# A nanobody at the helix and strands of CutA

A tryptophan on one strand of CutA, the divalent-cation tolerance protein from Pseudomonadota, marked the site targeted here. Around it lay tyrosines, glutamates, proline-bearing loops and a helix. Every structure and outcome below is a computational prediction, and none comes from an assay.

Target sequence: MRRVTTLLVLTNLPDQAAARSLAEQLVAARLAACVNILAPCRSVYRWQGEVETADEVPLLIKTSSERFAELAAAIRASHPYELPEVVALEIAAGLPEYLAWVTAETAPSA

Starting nanobody: QVQLVESGGGSVQPGESLRLSCQASGRSFSDLTMAWYRQAPGKQRELVARIWKNGVTAYGDSAWGRFTISRDNTRNTVYLQMTSLNVEDTAVYYCNGGVTNGRSGKIDEEYWGRGTQVTVSS

Predicted structure:
């Protein structure tokens, strides 16, 4: 029996309004069970040959492994960046009832 | 440079609708990220809606579910369709345009219109 895993997915948005809009979209579409909108962070990175800084709003997205491909596509389609950060980490352990809830809320529709 | 001219403001009653327009000139409009902000008396300016050059939109808390931002690149115009207006929507509405970084969405150059008054009263 194949086990569905739960994922913590990270992406950054340029401001609070973009972060809220994406978070609500992902939850409404049942592509995420929960999205945390974090306090702004300062990002430092290289882009097109230059070191840049920007203030960004991180999202922590809880979803199931079976929805990741659809989630990533939805993020890309609704993200203002040319190359959005979409990175997943597998949740190694958690409160079992919580992880079950994440799987249930992101189950593919019938 | 970029010049932004708002229109469509006025006085309406609660529950009514209003469409604001902002026409841009000077720089290729399709390269701009456009937004609407507003400022009520005694309050700080706040984001109402933004539309990035790739068409992605975002809304401020006050606009959620009631307002729609859109753009027409052939007319160099951004619109704000406002519905279910209430007295708390009374403010000067400002058009904003920006040249944005493709990686971060950071606004590198920013332009403001002079604003258009919207008054909602019974």
């Amino acid at each position: 029996m194949r086990r569905v895993t739960t994922l913590l997915v990270l992406t950054n948005l340029p401001d609070q309004a973009a972060a809220r809009s994406l978070a609500e979209q992902l939850v409404a579409a049942r592509l995420a069970a929960c999205v945390n909108i974090l306090a702004p962070c300062r990002s430092v990175y290289r882009w097109q040959g230059e070191v840049e800084t920007a203030d960004e709003v991180p999202l922590l997205i809880k979803t199931s492994s079976e929805r990741f491909a659809e989630l990533a596509a939805a993020i890309r389609a609704s993200h203002p960046y040319e190359l959005p950060e979409v990175v997943a980490l597998e949740i190694a352990a958690g409160l079992p009832e919580y992880l079950a809830w994440v799987t249930a809320e992101t189950a593919p529709s019938a | 440079q970029v010049q932004l001219v708002e229109s469509g403001g006025g006085s309406v009653q609660p529950g009514e609708s209003l469409r604001l327009s902002c026409q841009a000139s000077g720089r290729s409009f399709s390269d701009l990220t456009m937004a609407w902000y507003r400022q009520a008396p005694g309050k700080q300016r706040e984001l109402v809606a933004r539309i990035w050059k790739n068409g992605v939109t975002a809304y401020g808390d006050s606009a959620w579910g009631r307002f729609t931002i859109s753009r027409d690149n052939t007319r160099n115009t951004v619109y704000l369709q406002m519905t279910s207006l209430n007295v708390e929507d009374t403010a000067v509405y400002y058009c904003n345009g920006g040249v944005t970084n493709g990686r971060s969405g950071k606004i590198d150059e920013e332009y403001w219109g002079r604003g258009t008054q919207v008054t909602v009263s019974s």

Residues are numbered sequentially along each chain, not by an antibody scheme. Each variant was built from the incumbent, the best design so far, and compared with it.

## CDR3 and CDR2 at the target's loops

With arginine in place of the binder's Gly102, in CDR3, the modelled interface was about as good as before. Arginine kept the backbone-to-backbone hydrogen bond with target Glu82 and added packing and a salt bridge to it. Those additions brought no evident benefit, and the starting design remained the incumbent.

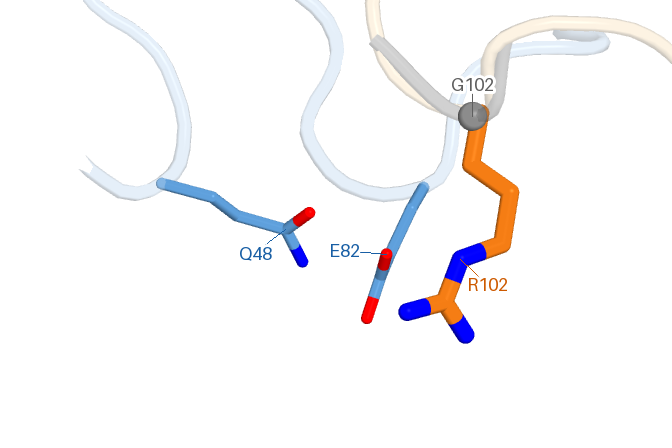
Arginine in place of Gly102 near target Gln48 and Glu82, with the old side chain gray, the new one orange and target residues blue. Throughout, dashed lines are the polar contacts of just the one model drawn; the text counts only contacts that most of the models share.

The next variant changed CDR2, with alanine in place of Arg50, aspartate in place of Asn54 and valine in place of Thr57. It was far less likely to bind, by the model, and had no reliable pose. Arg50 had formed a salt bridge with target Asp15, Asn54 had bonded to the backbone of His79, and Thr57 had only grazed Ser21. Losing the charge pair could have mattered, but the changes cannot be separated.

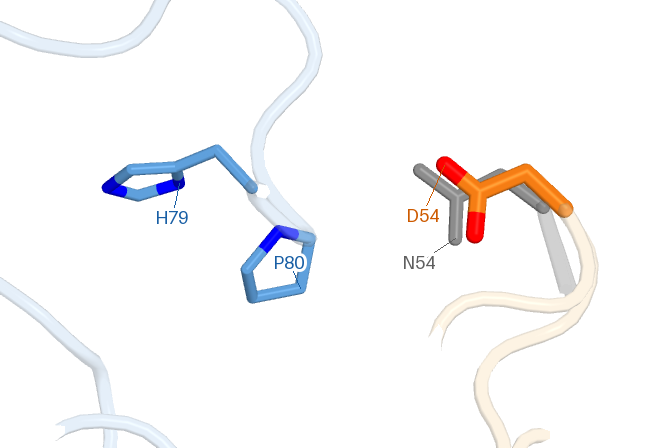
Aspartate in place of Asn54, laid onto the earlier pose beside target His79 and Pro80.

Asparagine in place of Gly102 left the modelled interface essentially level. The backbone bond to target Glu82 persisted, as it had with arginine, suggesting that this contact cared little about the side chain. The incumbent kept glycine.

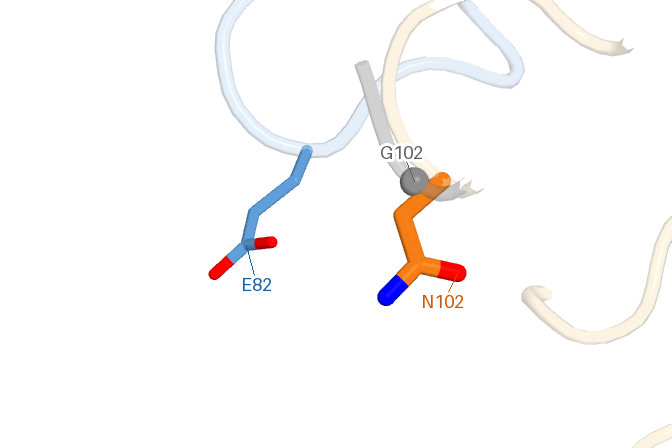
Asparagine in place of Gly102, beside target Glu82.

Tyrosine in place of Arg50, arginine in place of Ala58 and valine in place of Gly102 together made the modelled interface deteriorate sharply. The complex could not be placed with confidence. Tyrosine cannot form a salt bridge with target Asp15, and arginine needs much more room than Ala58 had occupied against target Ala17 and Ala18. Either might have contributed, as might the valine.

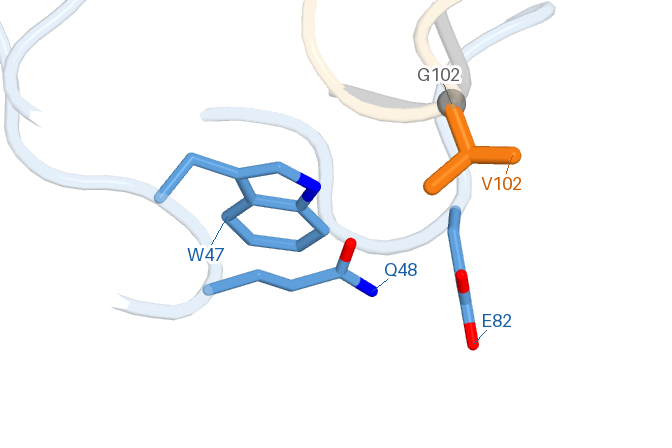
Valine in place of Gly102, with target Trp47, Gln48 and Glu82.

## CDR2 against the helix

With valine in place of Trp52 alone, the nanobody was far less likely to bind, by the model, and its pose became uncertain. The tryptophan had packed against target Pro14, Ala18 and Pro80, bridging the helix and two loops. Valine is also hydrophobic, but was probably too small to span that surface.

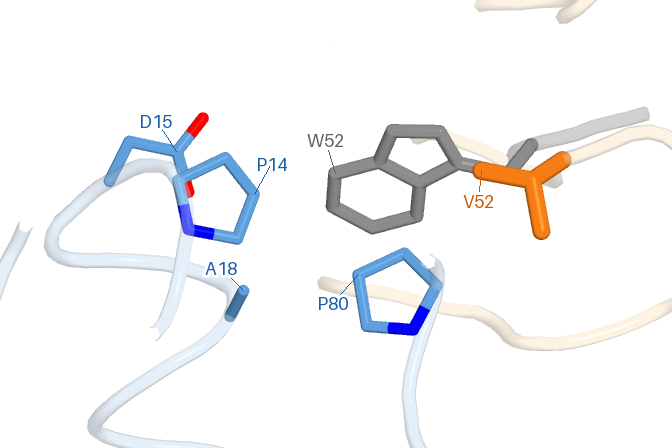
Valine in place of Trp52, among target Pro14, Asp15, Ala18 and Pro80.

Another variant combined isoleucine in place of Trp52, methionine in place of Asn54 and tyrosine in place of Ser104. The modelled interface deteriorated greatly, leaving no dependable pose. Besides the tryptophan ring, it gave up the amide that had bonded to target His79 and altered the residue whose backbone had bonded to Tyr81. The result agreed with a need for Trp52 without isolating it.

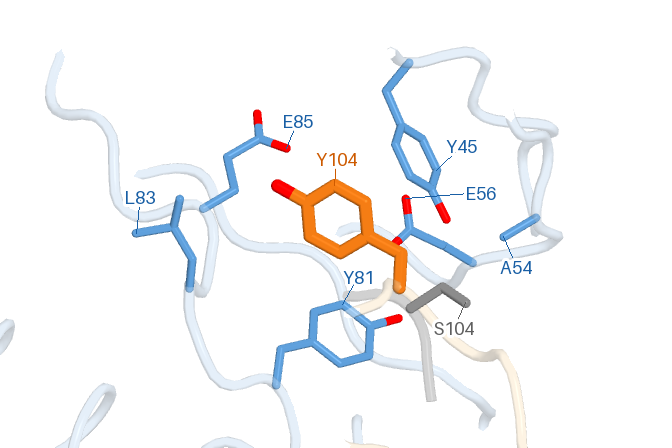
Tyrosine in place of Ser104, with target Tyr45, Ala54, Glu56 and Tyr81 among its neighbours.

Tryptophan in place of Ala58 made the binder much less likely to bind, by the model. No convincing pose emerged. Alanine's methyl group had sat directly against Ala17 and Ala18 of the target helix, and such close packing presumably left no space for a double ring.

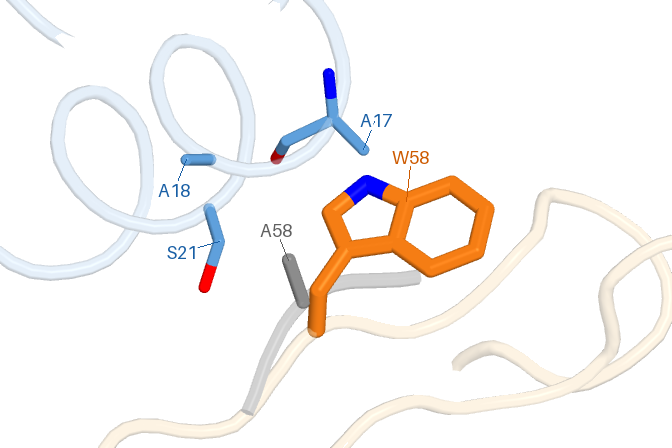
Tryptophan in place of Ala58, facing target Ala17, Ala18 and Ser21.

Arginine in place of Tyr59 was about as likely to bind as the incumbent, by the model. Tyr59 had reached target Arg20 and Ser21 through its own backbone, and arginine retained the bond to Ser21. A residue that works through its main chain can often tolerate a different side chain. The starting design stayed in place.

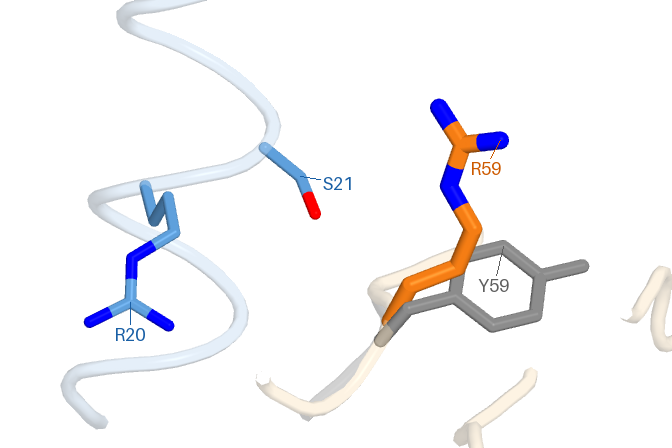
Arginine in place of Tyr59, near target Arg20 and Ser21.

## CDR3 on the aromatic patch

Isoleucine in place of Tyr59, threonine in place of Gly102 and valine in place of Gly105 arrived together, and the modelled interface improved. Ile59 kept the backbone bond to target Ser21. Thr102 exchanged the Glu82 contact for hydrogen bonds to Trp47 and Gln48. Val105 packed on target Tyr81, which glycine had only brushed, and binder Arg103 joined it there, while Ser104 lost its bond to that residue. Covering the tyrosine may have helped, though no single change can take the credit. All three passed into the new incumbent.

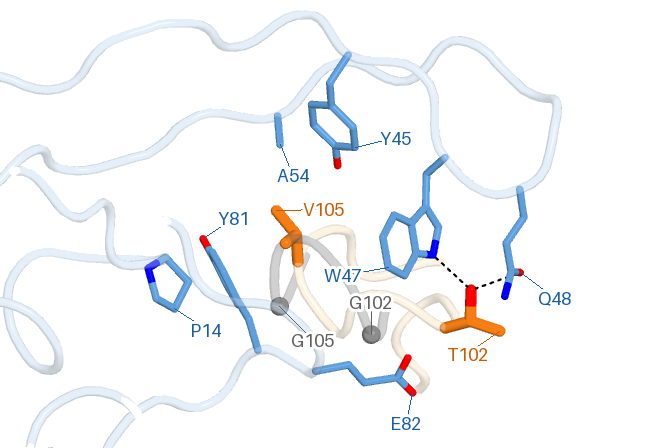
Threonine in place of Gly102 and valine in place of Gly105, with target Trp47, Gln48, Tyr81 and Glu82 among the residues drawn.

Threonine in place of Ser104 gave a design more likely to bind, by the model, and became the incumbent. Serine had made only glancing contact with target Pro80 and Tyr81. Threonine hydrogen-bonded to Tyr45 and packed against Tyr45, Ala54, Glu56 and Tyr81, so its extra methyl group may have helped seat the loop on the strands.

Neighbouring contacts shifted too. Binder Arg103 bonded through its backbone to target Glu52 and through its side chain to the backbone of Leu83. Thr102 traded its Trp47 and Gln48 bonds for packing on Glu52, and binder Asn101 lost its bond to that glutamate.

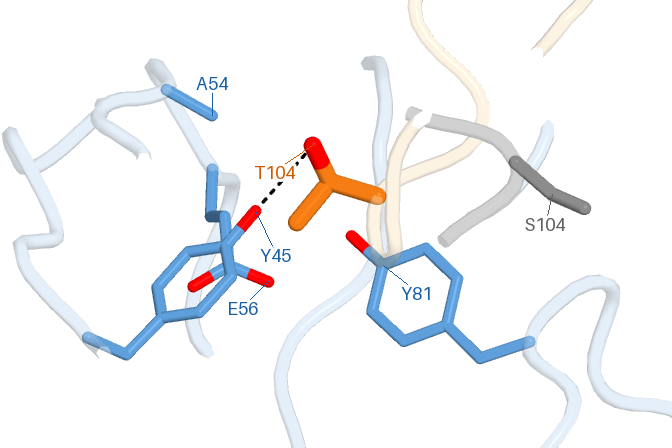
Threonine in place of Ser104 among target Tyr45, Ala54, Glu56 and Tyr81, with the old binder laid onto the new pose.

With asparagine in place of Thr104, the modelled interface deteriorated. Asparagine bonded to the backbone of target Pro80 and gave up the packing on the strands. Binder Asn101 and Thr102 recovered their earlier bonds, while Arg103 lost those to target Glu52 and Leu83. Polarity alone apparently could not hold the newer arrangement.

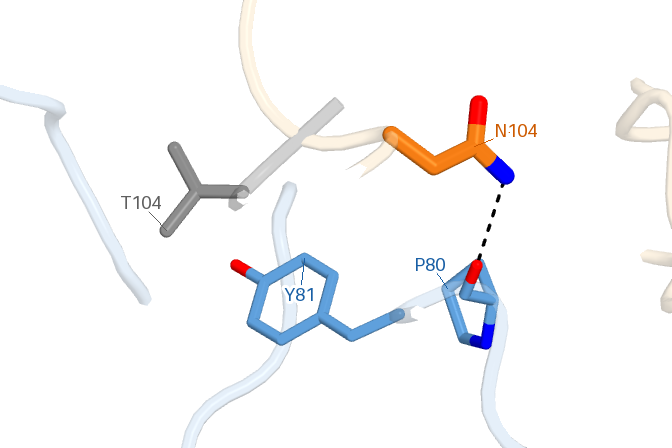
Asparagine in place of Thr104 near target Pro80 and Tyr81, with the old binder laid onto the new pose.

Serine in place of Arg103 left the nanobody far less likely to bind, by the model. Arginine had lain against target Tyr45 and Trp47 while bonding to Glu52 and Leu83, whereas serine hardly reached the rings. Binder Thr104 also lost its hold on Tyr45, and Thr102 swapped its Glu52 packing for a backbone bond to Trp47. Arginine's long chain and flat, charged tip suit aromatic surfaces, and here they seemed to anchor the loop.

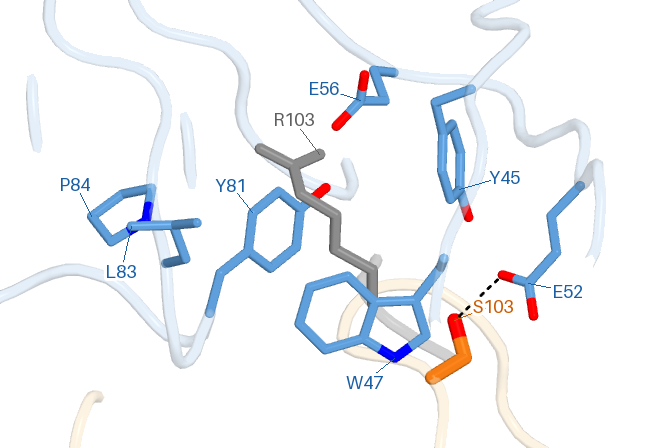
Serine in place of Arg103, with target Tyr45, Trp47, Glu52 and Leu83 among the surrounding residues.

The modelled interface deteriorated with valine in place of Thr104. Valine packed on target Pro80 instead of the strands, and Arg103 again lost its bonds to Glu52 and Leu83. Valine has nearly threonine's shape but lacks its hydroxyl, while serine has the hydroxyl without the methyl. The position appeared to favor having both.

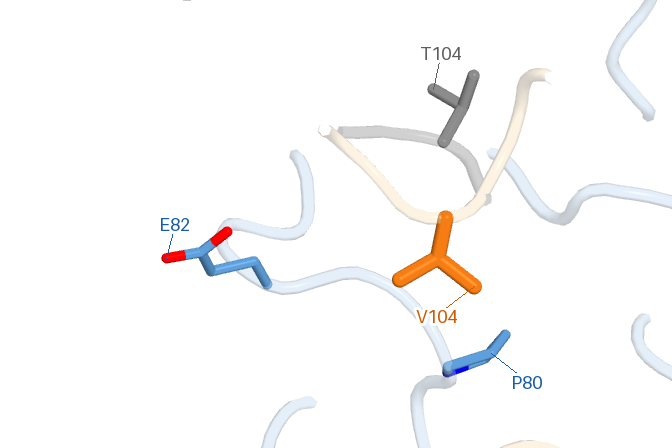
Valine in place of Thr104 near target Pro80 and Glu82, with the old binder laid onto the new pose.

## Around Pro80, the helix and the strands

Alanine in place of Asn54 was less likely to bind, by the model. The CDR2 asparagine had hydrogen-bonded to the backbone of target His79, and alanine made no lasting contact. This single change suggested that the amide's grip on the loop was useful.

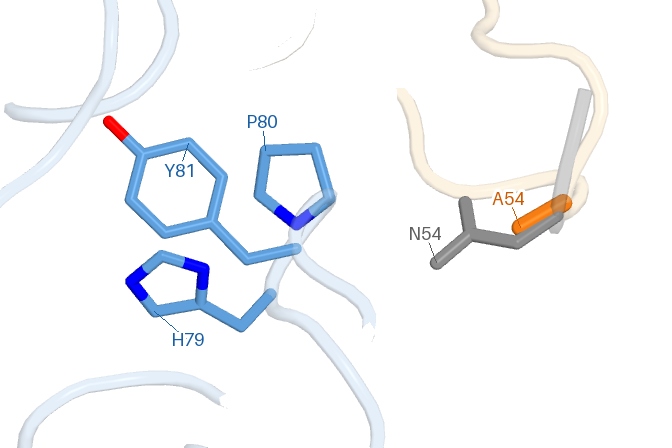
Alanine in place of Asn54, beside target His79, Pro80 and Tyr81.

When phenylalanine stood in place of Ala58, the modelled interface deteriorated severely, and no trustworthy pose remained. As with tryptophan, the ring probably could not fit where alanine had met target Ala17 and Ala18.

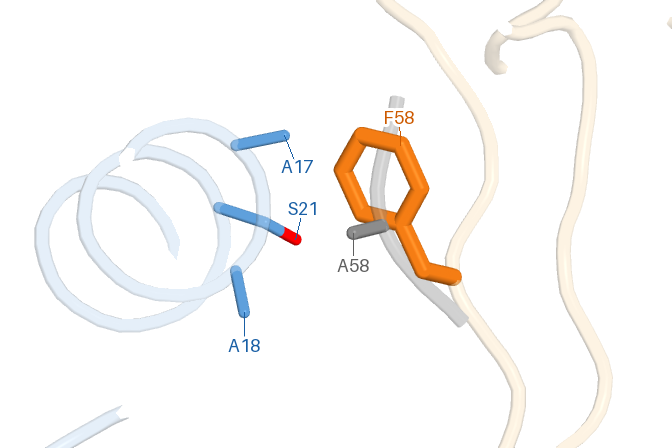
Phenylalanine in place of Ala58, facing target Ala17, Ala18 and Ser21.

Glycine in place of Thr102 restored the starting residue, and the modelled interface improved. Threonine had packed on target Glu52, whereas glycine only skimmed Trp47 and Glu52, and binder Val105 lost a contact with target Pro14. The contacts do not explain the gain. Glycine's flexibility may have eased the rearranged loop, although it had shown no advantage over arginine or asparagine in the starting design. This variant became the incumbent.

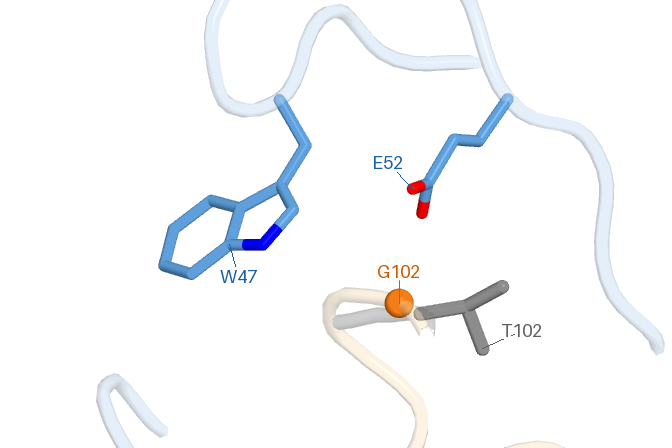
Glycine in place of Thr102, near target Trp47 and Glu52.

With tyrosine in place of Thr104, the design was less likely to bind, by the model. Both residues packed on target Tyr45, Ala54, Glu56 and Tyr81, but with tyrosine Arg103 lost its backbone bond to Glu52. The larger ring may have displaced its neighbour, and threonine was retained.

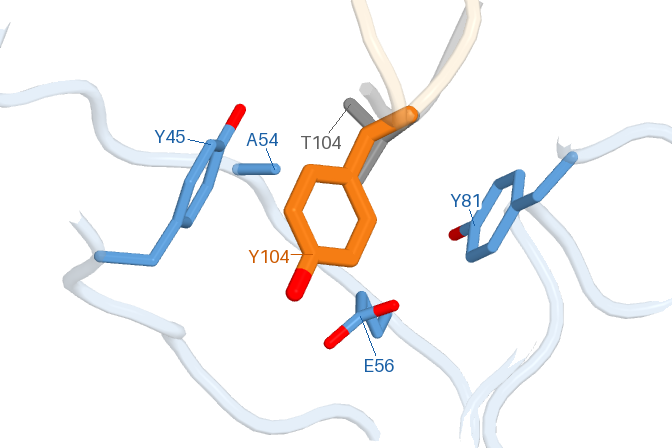
Tyrosine in place of Thr104, among target Tyr45, Ala54, Glu56 and Tyr81.

## The whole interface

The best design carried isoleucine in place of Tyr59, threonine in place of Ser104 and valine in place of Gly105. Its predicted interface was confident, and it was far more likely to bind than the starting nanobody, by the model.

Final sequence: QVQLVESGGGSVQPGESLRLSCQASGRSFSDLTMAWYRQAPGKQRELVARIWKNGVTAIGDSAWGRFTISRDNTRNTVYLQMTSLNVEDTAVYYCNGGVTNGRTVKIDEEYWGRGTQVTVSS

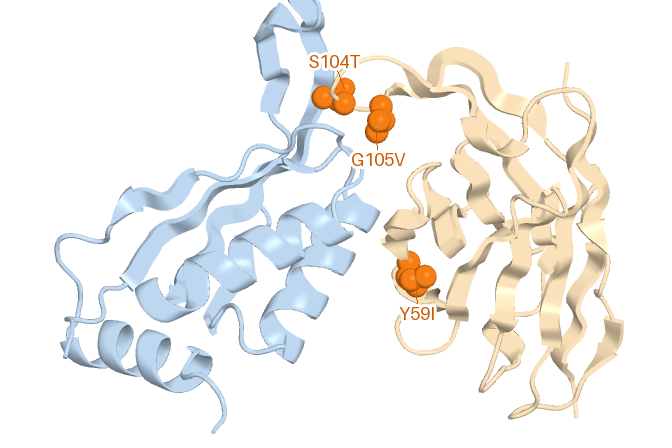
The final complex, with the target pale blue, the binder pale orange and side chains that differ from the start as orange spheres.

In CDR2, the predictions favored the broad ring of Trp52 over target Pro14, Ala18 and Pro80, a small Ala58 against the helix, and the amide of Asn54 at the His79 backbone. Binder Arg50 paired with target Asp15, though it was never changed alone. The binder's Val56, Asp61 and Trp64, all untested, met target Pro80, Arg20 and Glu24 respectively.

In CDR3, the predictions favored Arg103 across target Tyr45 and Trp47, followed by threonine's compact mix of methyl and hydroxyl at 104. Glycine was preferred to threonine at 102. Val105 covered target Tyr81, but its contribution was never separated from that of Ile59.

By the model, the changes to avoid were shrinking Trp52 or Arg103, putting an aromatic ring at 58, removing the amide at 54, and replacing Thr104 with residues that loosened Arg103's bond to target Glu52.